The target is the archaeal UPF0146 protein J2P12_02915.

Target sequence: MAEIAAVAMFDEFVDYVRENYSRARKIVEVGVGHRIDVAERIKKALPLAEVLVTDNDETSLRQLSRGKVRTVADDVMAPKASIYEDSLLIYSINPPVEIVDAMTQLARTVGADLVVVPRSDEQDAFHHDDWQKLIRNGRTVGWLRVFDRHSAQAKIVKGPTTSVLKTDSRMESSRKTEKTNLAS

Starting binder sequence: MRDEEYYEKFREMYERSKQFPEDSPAYERLRKRRFELWKKFKEGASDEELERGFEELRELFEELKRQ

Predicted starting complex, target first:
């Protein structure tokens, strides 16, 4: 009964990730004792992506089965940024609401998209302009934040070391000018 | 009160809640009360209201422990 409904909800989230992050080289789950079955399904769906699971409880991580998903101990309230660098997506399933702001700050800092899949009765915390509702087959599967990558890359306020030119956004979108005769 | 002090209090009550199995009625009651208080915190509730909320939350925890 409830088990089937819960599995179907996570199936929709896994499908969302497969369809929207197929180009990802790195995807990170932030959790607090969550089992890694969702991360394993994402790894199966996107076998070329590196999929990591993080939690600040090292004991919980040691109890998890290690397949092709990596586990890394880290405190999202004081994160080691290198764990999360170059990830296209950071996500968390049923997180305690108390860490959502820290996850948001982390995702903004490294320029990753953030998706939170909250408990069904905690959805109200995400009904505001900062979050985009993700819907598949008429169901809410999670809440998305996308950050201004210019701000993350141009951290000139505090002497950032992020002058590295990440140019995935240099995709050939300018090719749509094929319909127009452009001279320089 | 500083936001960091409130984040610490929220984390403490979350950790206390985990003394109950996560699928238990006791955990569920605590989680719902934590979430209600969290929303008030994010909406800018006064220090007095938040302090009362944490006191009520601690009282609920102690009541559930006795059961």
């Amino acid at each position: 009964m409830a088990e089937i409904a819960a599995v179907a909800m996570f199936d929709e989230f896994v499908d969302y990730v497969r369809e929207n992050y197929s180009r990802a080289r790195k995807i990170v789950e932030v959790g607090v004792g969550h089992r890694i079955d969702v991360a394993e399904r994402i790894k199966k769906a996107l076998p070329l992506a590196e999929v990591l699971v993080t939690d600040n409880d090292e004991t919980s991580l040691r109890q998890l089965s290690r397949g092709k998903v990596r586990t890394v101990a880290d405190d999202v309230m004081a994160p080691k940024a290198s764990i999360y660098e170059d990830s296209l997506l950071i996500y968390s399933i049923n997180p305690p609401v108390e860490i959502v702001d820290a996850m948001t700050q982390l995702a903004r800092t490294v320029g990753a998209d953030l998706v939170v899949v909250p408990r069904s009765d905690e959805q109200d915390a995400f009904h505001h302009d900062d979050w985009q509702k993700l819907i598949r087959n008429g169901r809410t599967v999670g809440w998305l934040r996308v950050f201004d990558r210019h701000s993350a890359q141009a951290k000139i306020v505090k002497g950032p070391t992020t002058s590295v030119l990440k140019t995935d956004s240099r995709m050939e979108s300018s090719r749509k000018t094929e319909k127009t005769n452009l001279a320089s | 009160m500083r936001d960091e002090e409130y984040y610490e209090k929220f984390r403490e009550m979350y950790e206390r809640s985990k003394q109950f199995p996560e699928d238990s009625p006791a955990y569920e009651r605590l989680r719902k009360r934590r979430f209600e208080l969290w929303k008030k915190f994010k909406e800018g509730a006064s220090d007095e209201e938040l302090e009362r909320g944490f006191e009520e939350l601690r009282e609920l925890f102690e009541e559930l422990k006795r059961q």

All structures and changes in binding described here are computed, and none has been confirmed by experiment.

## Variant 1: positions 28 and 34

With two replacements, glutamate 28 to tyrosine and arginine 34 to tyrosine, the binder is predicted to be far inferior to the starting design, which serves as the reference. Glu28 lies near the target's similarly charged Asp121, while Arg34 forms a salt bridge with target Glu98. Losing that bridge may be costly, but the variant cannot be placed reliably, and neither replacement can be singled out.

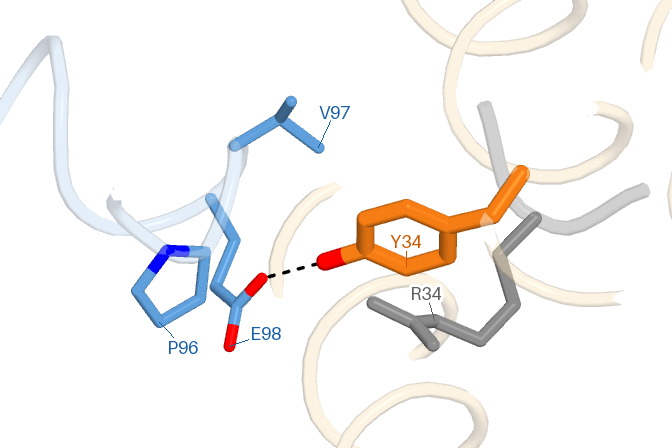
Arginine 34 to tyrosine beside Pro96, Val97 and Glu98, with the old side chain gray, the new one orange and target residues blue. In every panel, a dashed line is a polar contact in that particular model; only those that persist from model to model count as bonds in the text.

## Variant 2: positions 31 and 34

In simulations, the variant combining arginine 31 to lysine with arginine 34 to phenylalanine binds far less favorably than the reference. Arg31 pairs with the target's Asp121 and Glu122. Lysine keeps the charge but lacks arginine's broad hydrogen-bonding group, and phenylalanine cannot form a salt bridge to target Glu98. No dependable binding arrangement emerges, and either loss could be responsible.

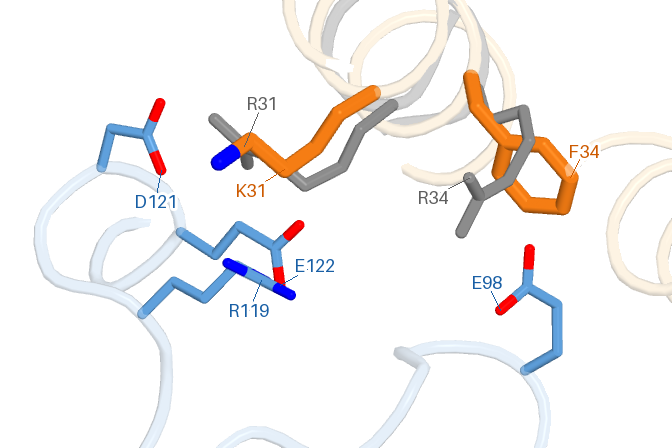
Arginine 31 to lysine and arginine 34 to phenylalanine, overlaid on the reference pose near target Glu98, Asp121 and Glu122.

## Variant 3: positions 31 and 35

Changing arginine 31 to glutamine and phenylalanine 35 to tyrosine greatly hurts predicted binding. Glutamine removes the charge behind Arg31's salt bridges, while tyrosine adds a hydroxyl to a ring resting against target Val97, Glu122 and Ala125. The modelled complex is too uncertain to separate their effects.

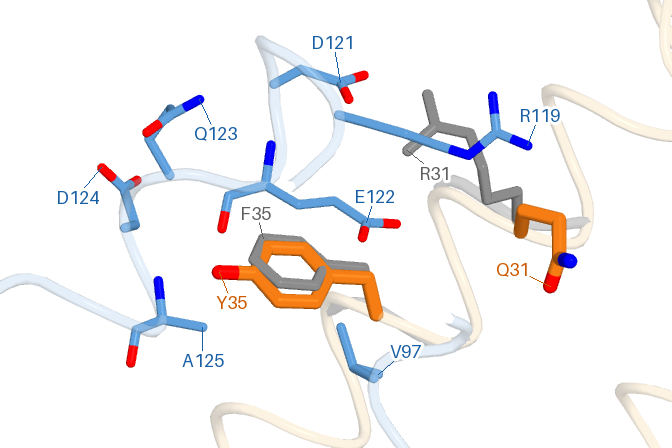
Arginine 31 to glutamine and phenylalanine 35 to tyrosine, overlaid on the reference pose near target Val97, Glu122 and Ala125.

## Variant 4: position 32

Once lysine 32 is changed to aspartate, affinity is expected to be much lower. Lys32 only grazes the target's Asp121, so lost contact hardly explains why the variant finds no convincing fit. Repulsion between the new carboxylate and this acidic loop is a plausible cause.

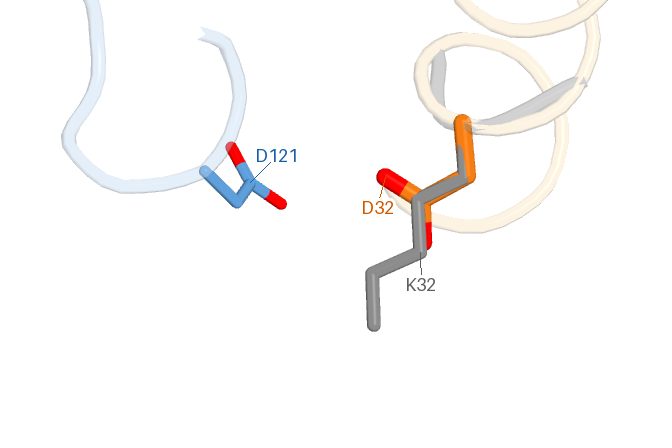
Lysine 32 to aspartate, overlaid on the reference pose beside target Asp121.

## Variant 5: position 28

As a result of changing glutamate 28 to asparagine, predicted affinity increases. The neutral amide removes a negative charge near target Asp121 and forms a hydrogen bond with target Arg119. The binder's Arg31 also trades its Asp121 salt bridge for hydrogen bonds to the backbone of target Asn94 and Pro95. Both relieved repulsion and the new bonds probably contribute, and this variant becomes the reference.

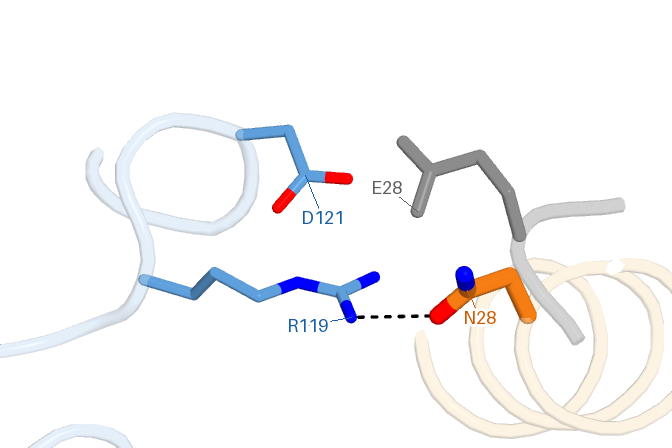
Glutamate 28 to asparagine near target Arg119 and Asp121.

## Variant 6: position 15

Assessed computationally, glutamate 15 to lysine looks like a downgrade. Glu15, on the binder's first helix, accepts a hydrogen bond from target Asn56, whereas lysine makes no lasting contact. The lost bond likely accounts for the decline.

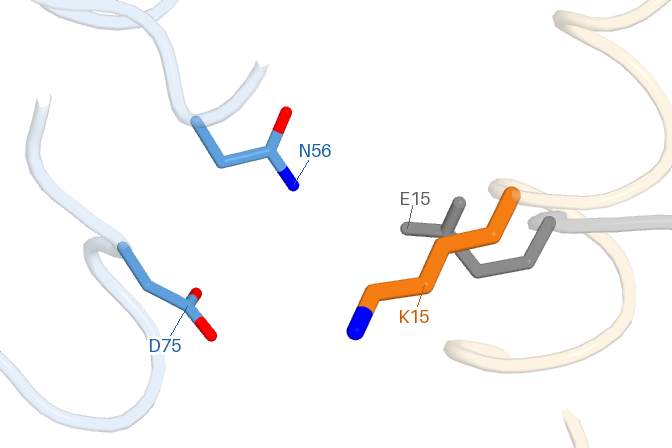
Glutamate 15 to lysine near target Asn56 and Asp75.

## Variant 7: positions 31 and 39

With arginine 31 to phenylalanine and lysine 39 to histidine installed, the binder is expected to prove far inferior. Phenylalanine cannot reproduce Arg31's polar contacts, and the shorter, mostly neutral histidine is a poor substitute in Lys39's salt bridge to target Asp124. The variant's placement is uncertain, as is each replacement's share of the loss.

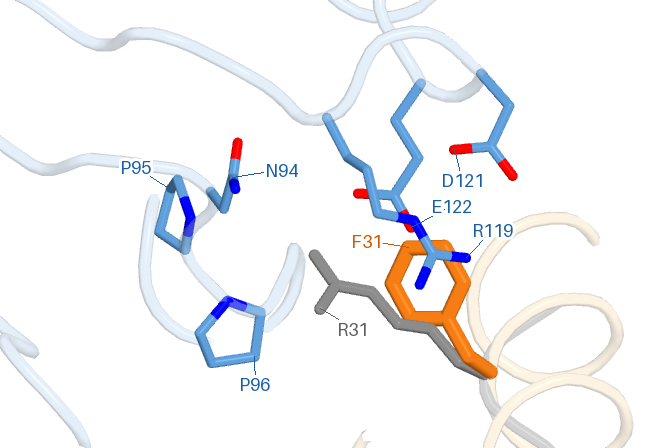
Arginine 31 to phenylalanine, overlaid on the reference pose near target Asn94, Pro95 and Glu122.

## Variant 8: position 31

In the modelled complex, the arginine 31 to tyrosine variant binds far less favorably than the reference. Tyrosine lies against target Pro96 and hydrogen-bonds to Glu122 and the Val97 backbone. However, the Glu122 salt bridge and the bonds to Asn94 and Pro95 disappear, as does the bond from binder Asn28 to target Arg119. The new contacts apparently cannot replace the network around arginine.

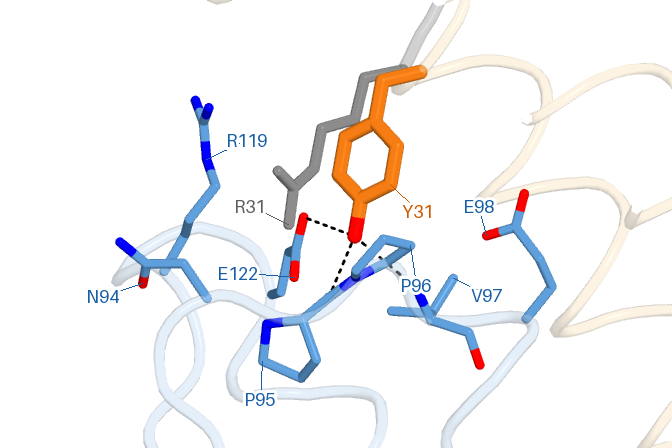
Arginine 31 to tyrosine among target Asn94, Pro95, Pro96, Val97 and Glu122.

## Variant 9: positions 18 and 38

Changing lysine 18 to tyrosine and tryptophan 38 to methionine is predicted to hurt binding badly. Lys18 only brushes target Asn56, while Trp38 covers target Val97. Flexible methionine may cover that valine less well than a broad ring, but the variant has no trustworthy placement, and the tyrosine could also be at fault.

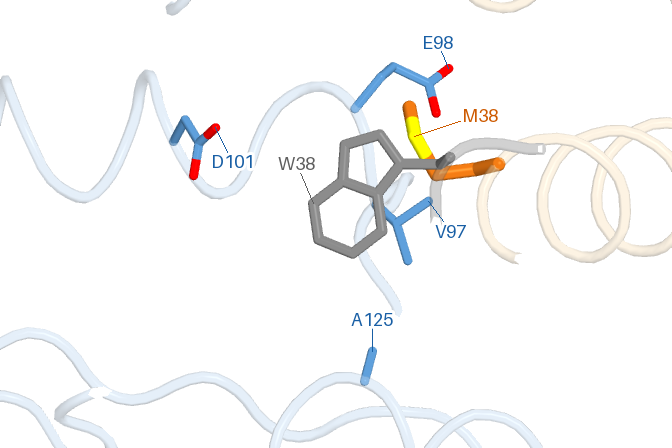
Tryptophan 38 to methionine near target Val97, Glu98 and Ala125.

## Variant 10: position 35

Once phenylalanine 35 is changed to lysine, computed affinity is much lower. The ring sits against target Val97, Glu122, Asp124 and Ala125. Despite the nearby acids, the lysine variant settles into no reliable arrangement, suggesting that this site needs a broad nonpolar surface more than a positive charge.

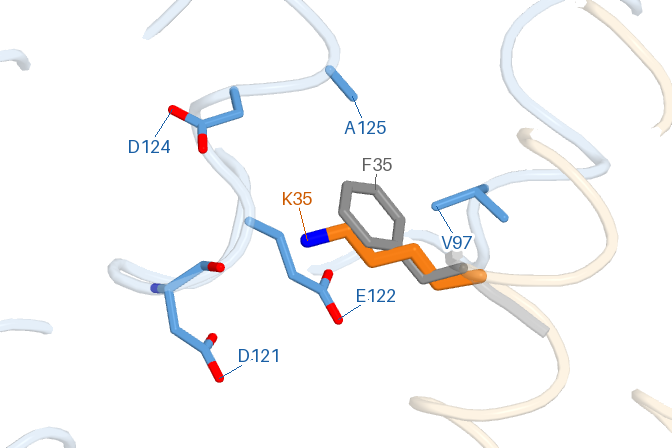
Phenylalanine 35 to lysine near target Val97, Glu122, Asp124 and Ala125.

## Variant 11: positions 14 and 35

As a result of changing tyrosine 14 to isoleucine and phenylalanine 35 to tyrosine, predicted affinity rises sharply. Ile14 keeps the contact with target Pro96 and adds one with Glu98, while binder Tyr7 comes to rest on target Met77. Tyr35 retains the ring contacts and adds hydrogen bonds to target Asp124 and the backbone of Glu122 and Ala125.

The gain cannot be assigned to either replacement alone, although it suggests that losing Arg31 was the problem in variant 3, which also carried Tyr35. Both replacements join Asn28 in the new reference.

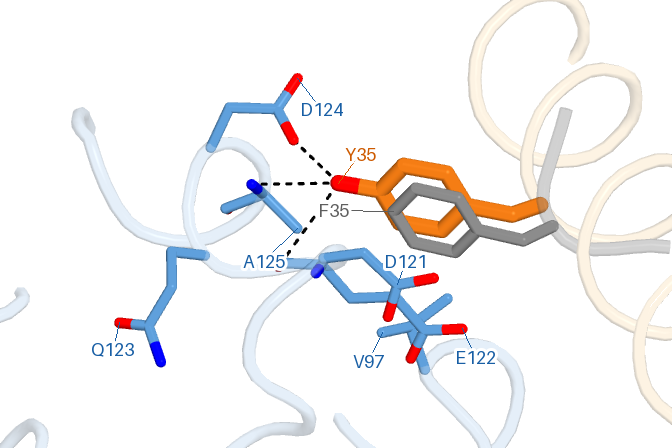
Phenylalanine 35 to tyrosine among target Val97, Glu122, Asp124 and Ala125.

## Variant 12: position 35

By computation, tyrosine 35 to histidine looks like a large downgrade. Histidine still touches target Val97 and Glu122 and bonds to Asp124, but loses both the backbone hydrogen bonds and the packing against Asp124 and Ala125. Binder Lys18 also loses a bond to target Asn56. The smaller ring seems unable to span the site.

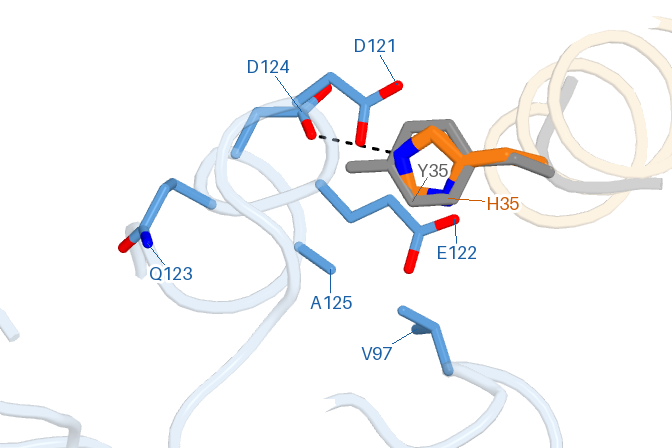
Tyrosine 35 to histidine near target Val97, Glu122, Asp124 and Ala125.

## Variant 13: position 31

With arginine 31 to valine installed, the binder is predicted to be far inferior. Valine retains only the contact with target Arg119. The binder shifts, and its Tyr35 loses a bond to the target's Glu122 backbone and its packing against Asp124. Arginine's long polar reach thus appears to help position the second helix.

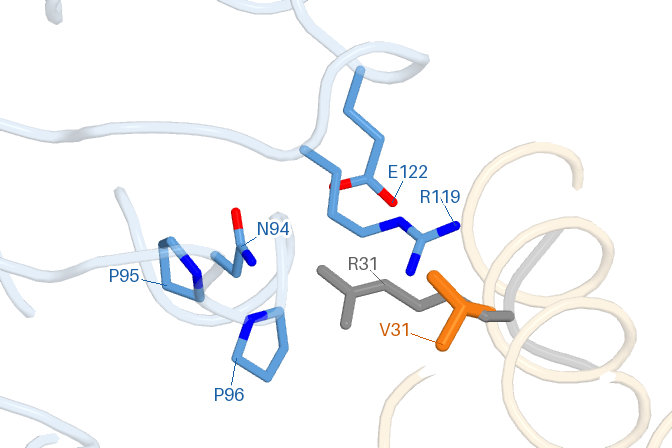
Arginine 31 to valine near target Asn94, Pro95, Arg119 and Glu122.

## Variant 14: position 42

In simulations, the lysine 42 to serine variant binds about as favorably as the reference. The salt bridge to target Asp101 vanishes, and serine offers no persistent contact in return. Exposed ion pairs often contribute little because water competes for both charges, which may apply here. The reference keeps Lys42.

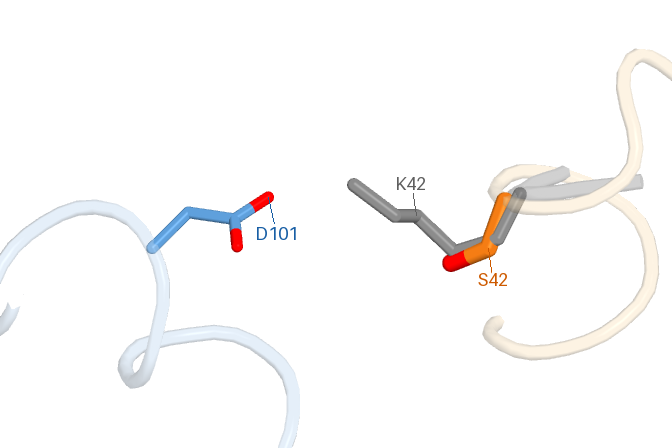
Lysine 42 to serine beside target Asp101.

## Variant 15: position 14

The isoleucine 14 to histidine change hurts predicted binding. Histidine still touches target Pro96 and Glu98, and binder Arg11 gains contact with Glu98. However, binder Tyr7 leaves target Met77, and Glu15 and Lys18 lose their bonds to target Asn56. The polar ring may seat the first helix less well than isoleucine does.

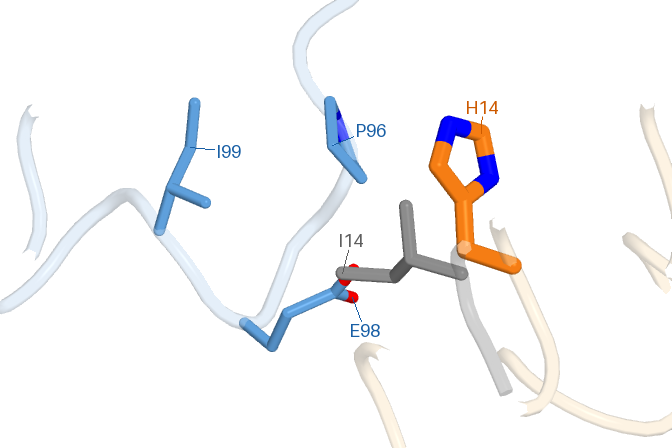
Isoleucine 14 to histidine near target Pro96, Glu98 and Ile99.

## What the target wants

The best design is variant 11, which carries Ile14, Asn28 and Tyr35 and is predicted to bind far better than the starting design.

Final sequence: MRDEEYYEKFREMIERSKQFPEDSPAYNRLRKRRYELWKKFKEGASDEELERGFEELRELFEELKRQ

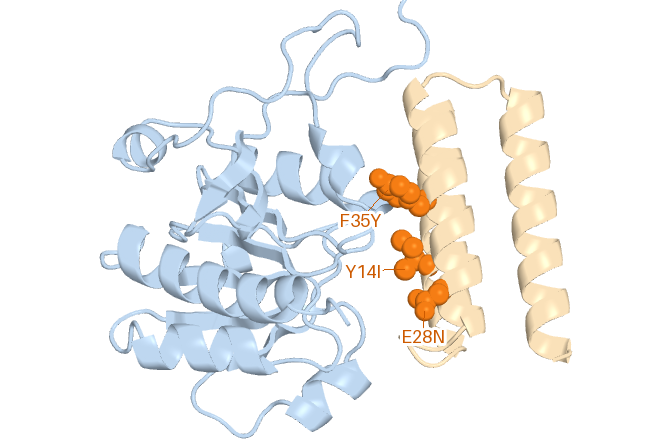
The final complex, with the target pale blue, the binder pale orange and the side chains that differ from the start as orange spheres.

The predictions favor an interface built around binder positions 31 and 35. Position 31 calls for arginine, which reaches target Glu122 and the Asn94 and Pro95 backbone. Position 35 suits a large ring over target Val97 and Ala125, with tyrosine also supplying hydrogen bonds. Neutral asparagine is favored at 28, nonpolar isoleucine at 14 against target Pro96, and glutamate at 15 for target Asn56.

Binder Arg34, Trp38 and Lys39 are prudent to keep, though each is tested only alongside another replacement, while the Lys42 salt bridge appears dispensable. The predictions argue against replacing Arg31, placing lysine or histidine at 35 or histidine at 14, and bringing acidic side chains near the target's Asp121.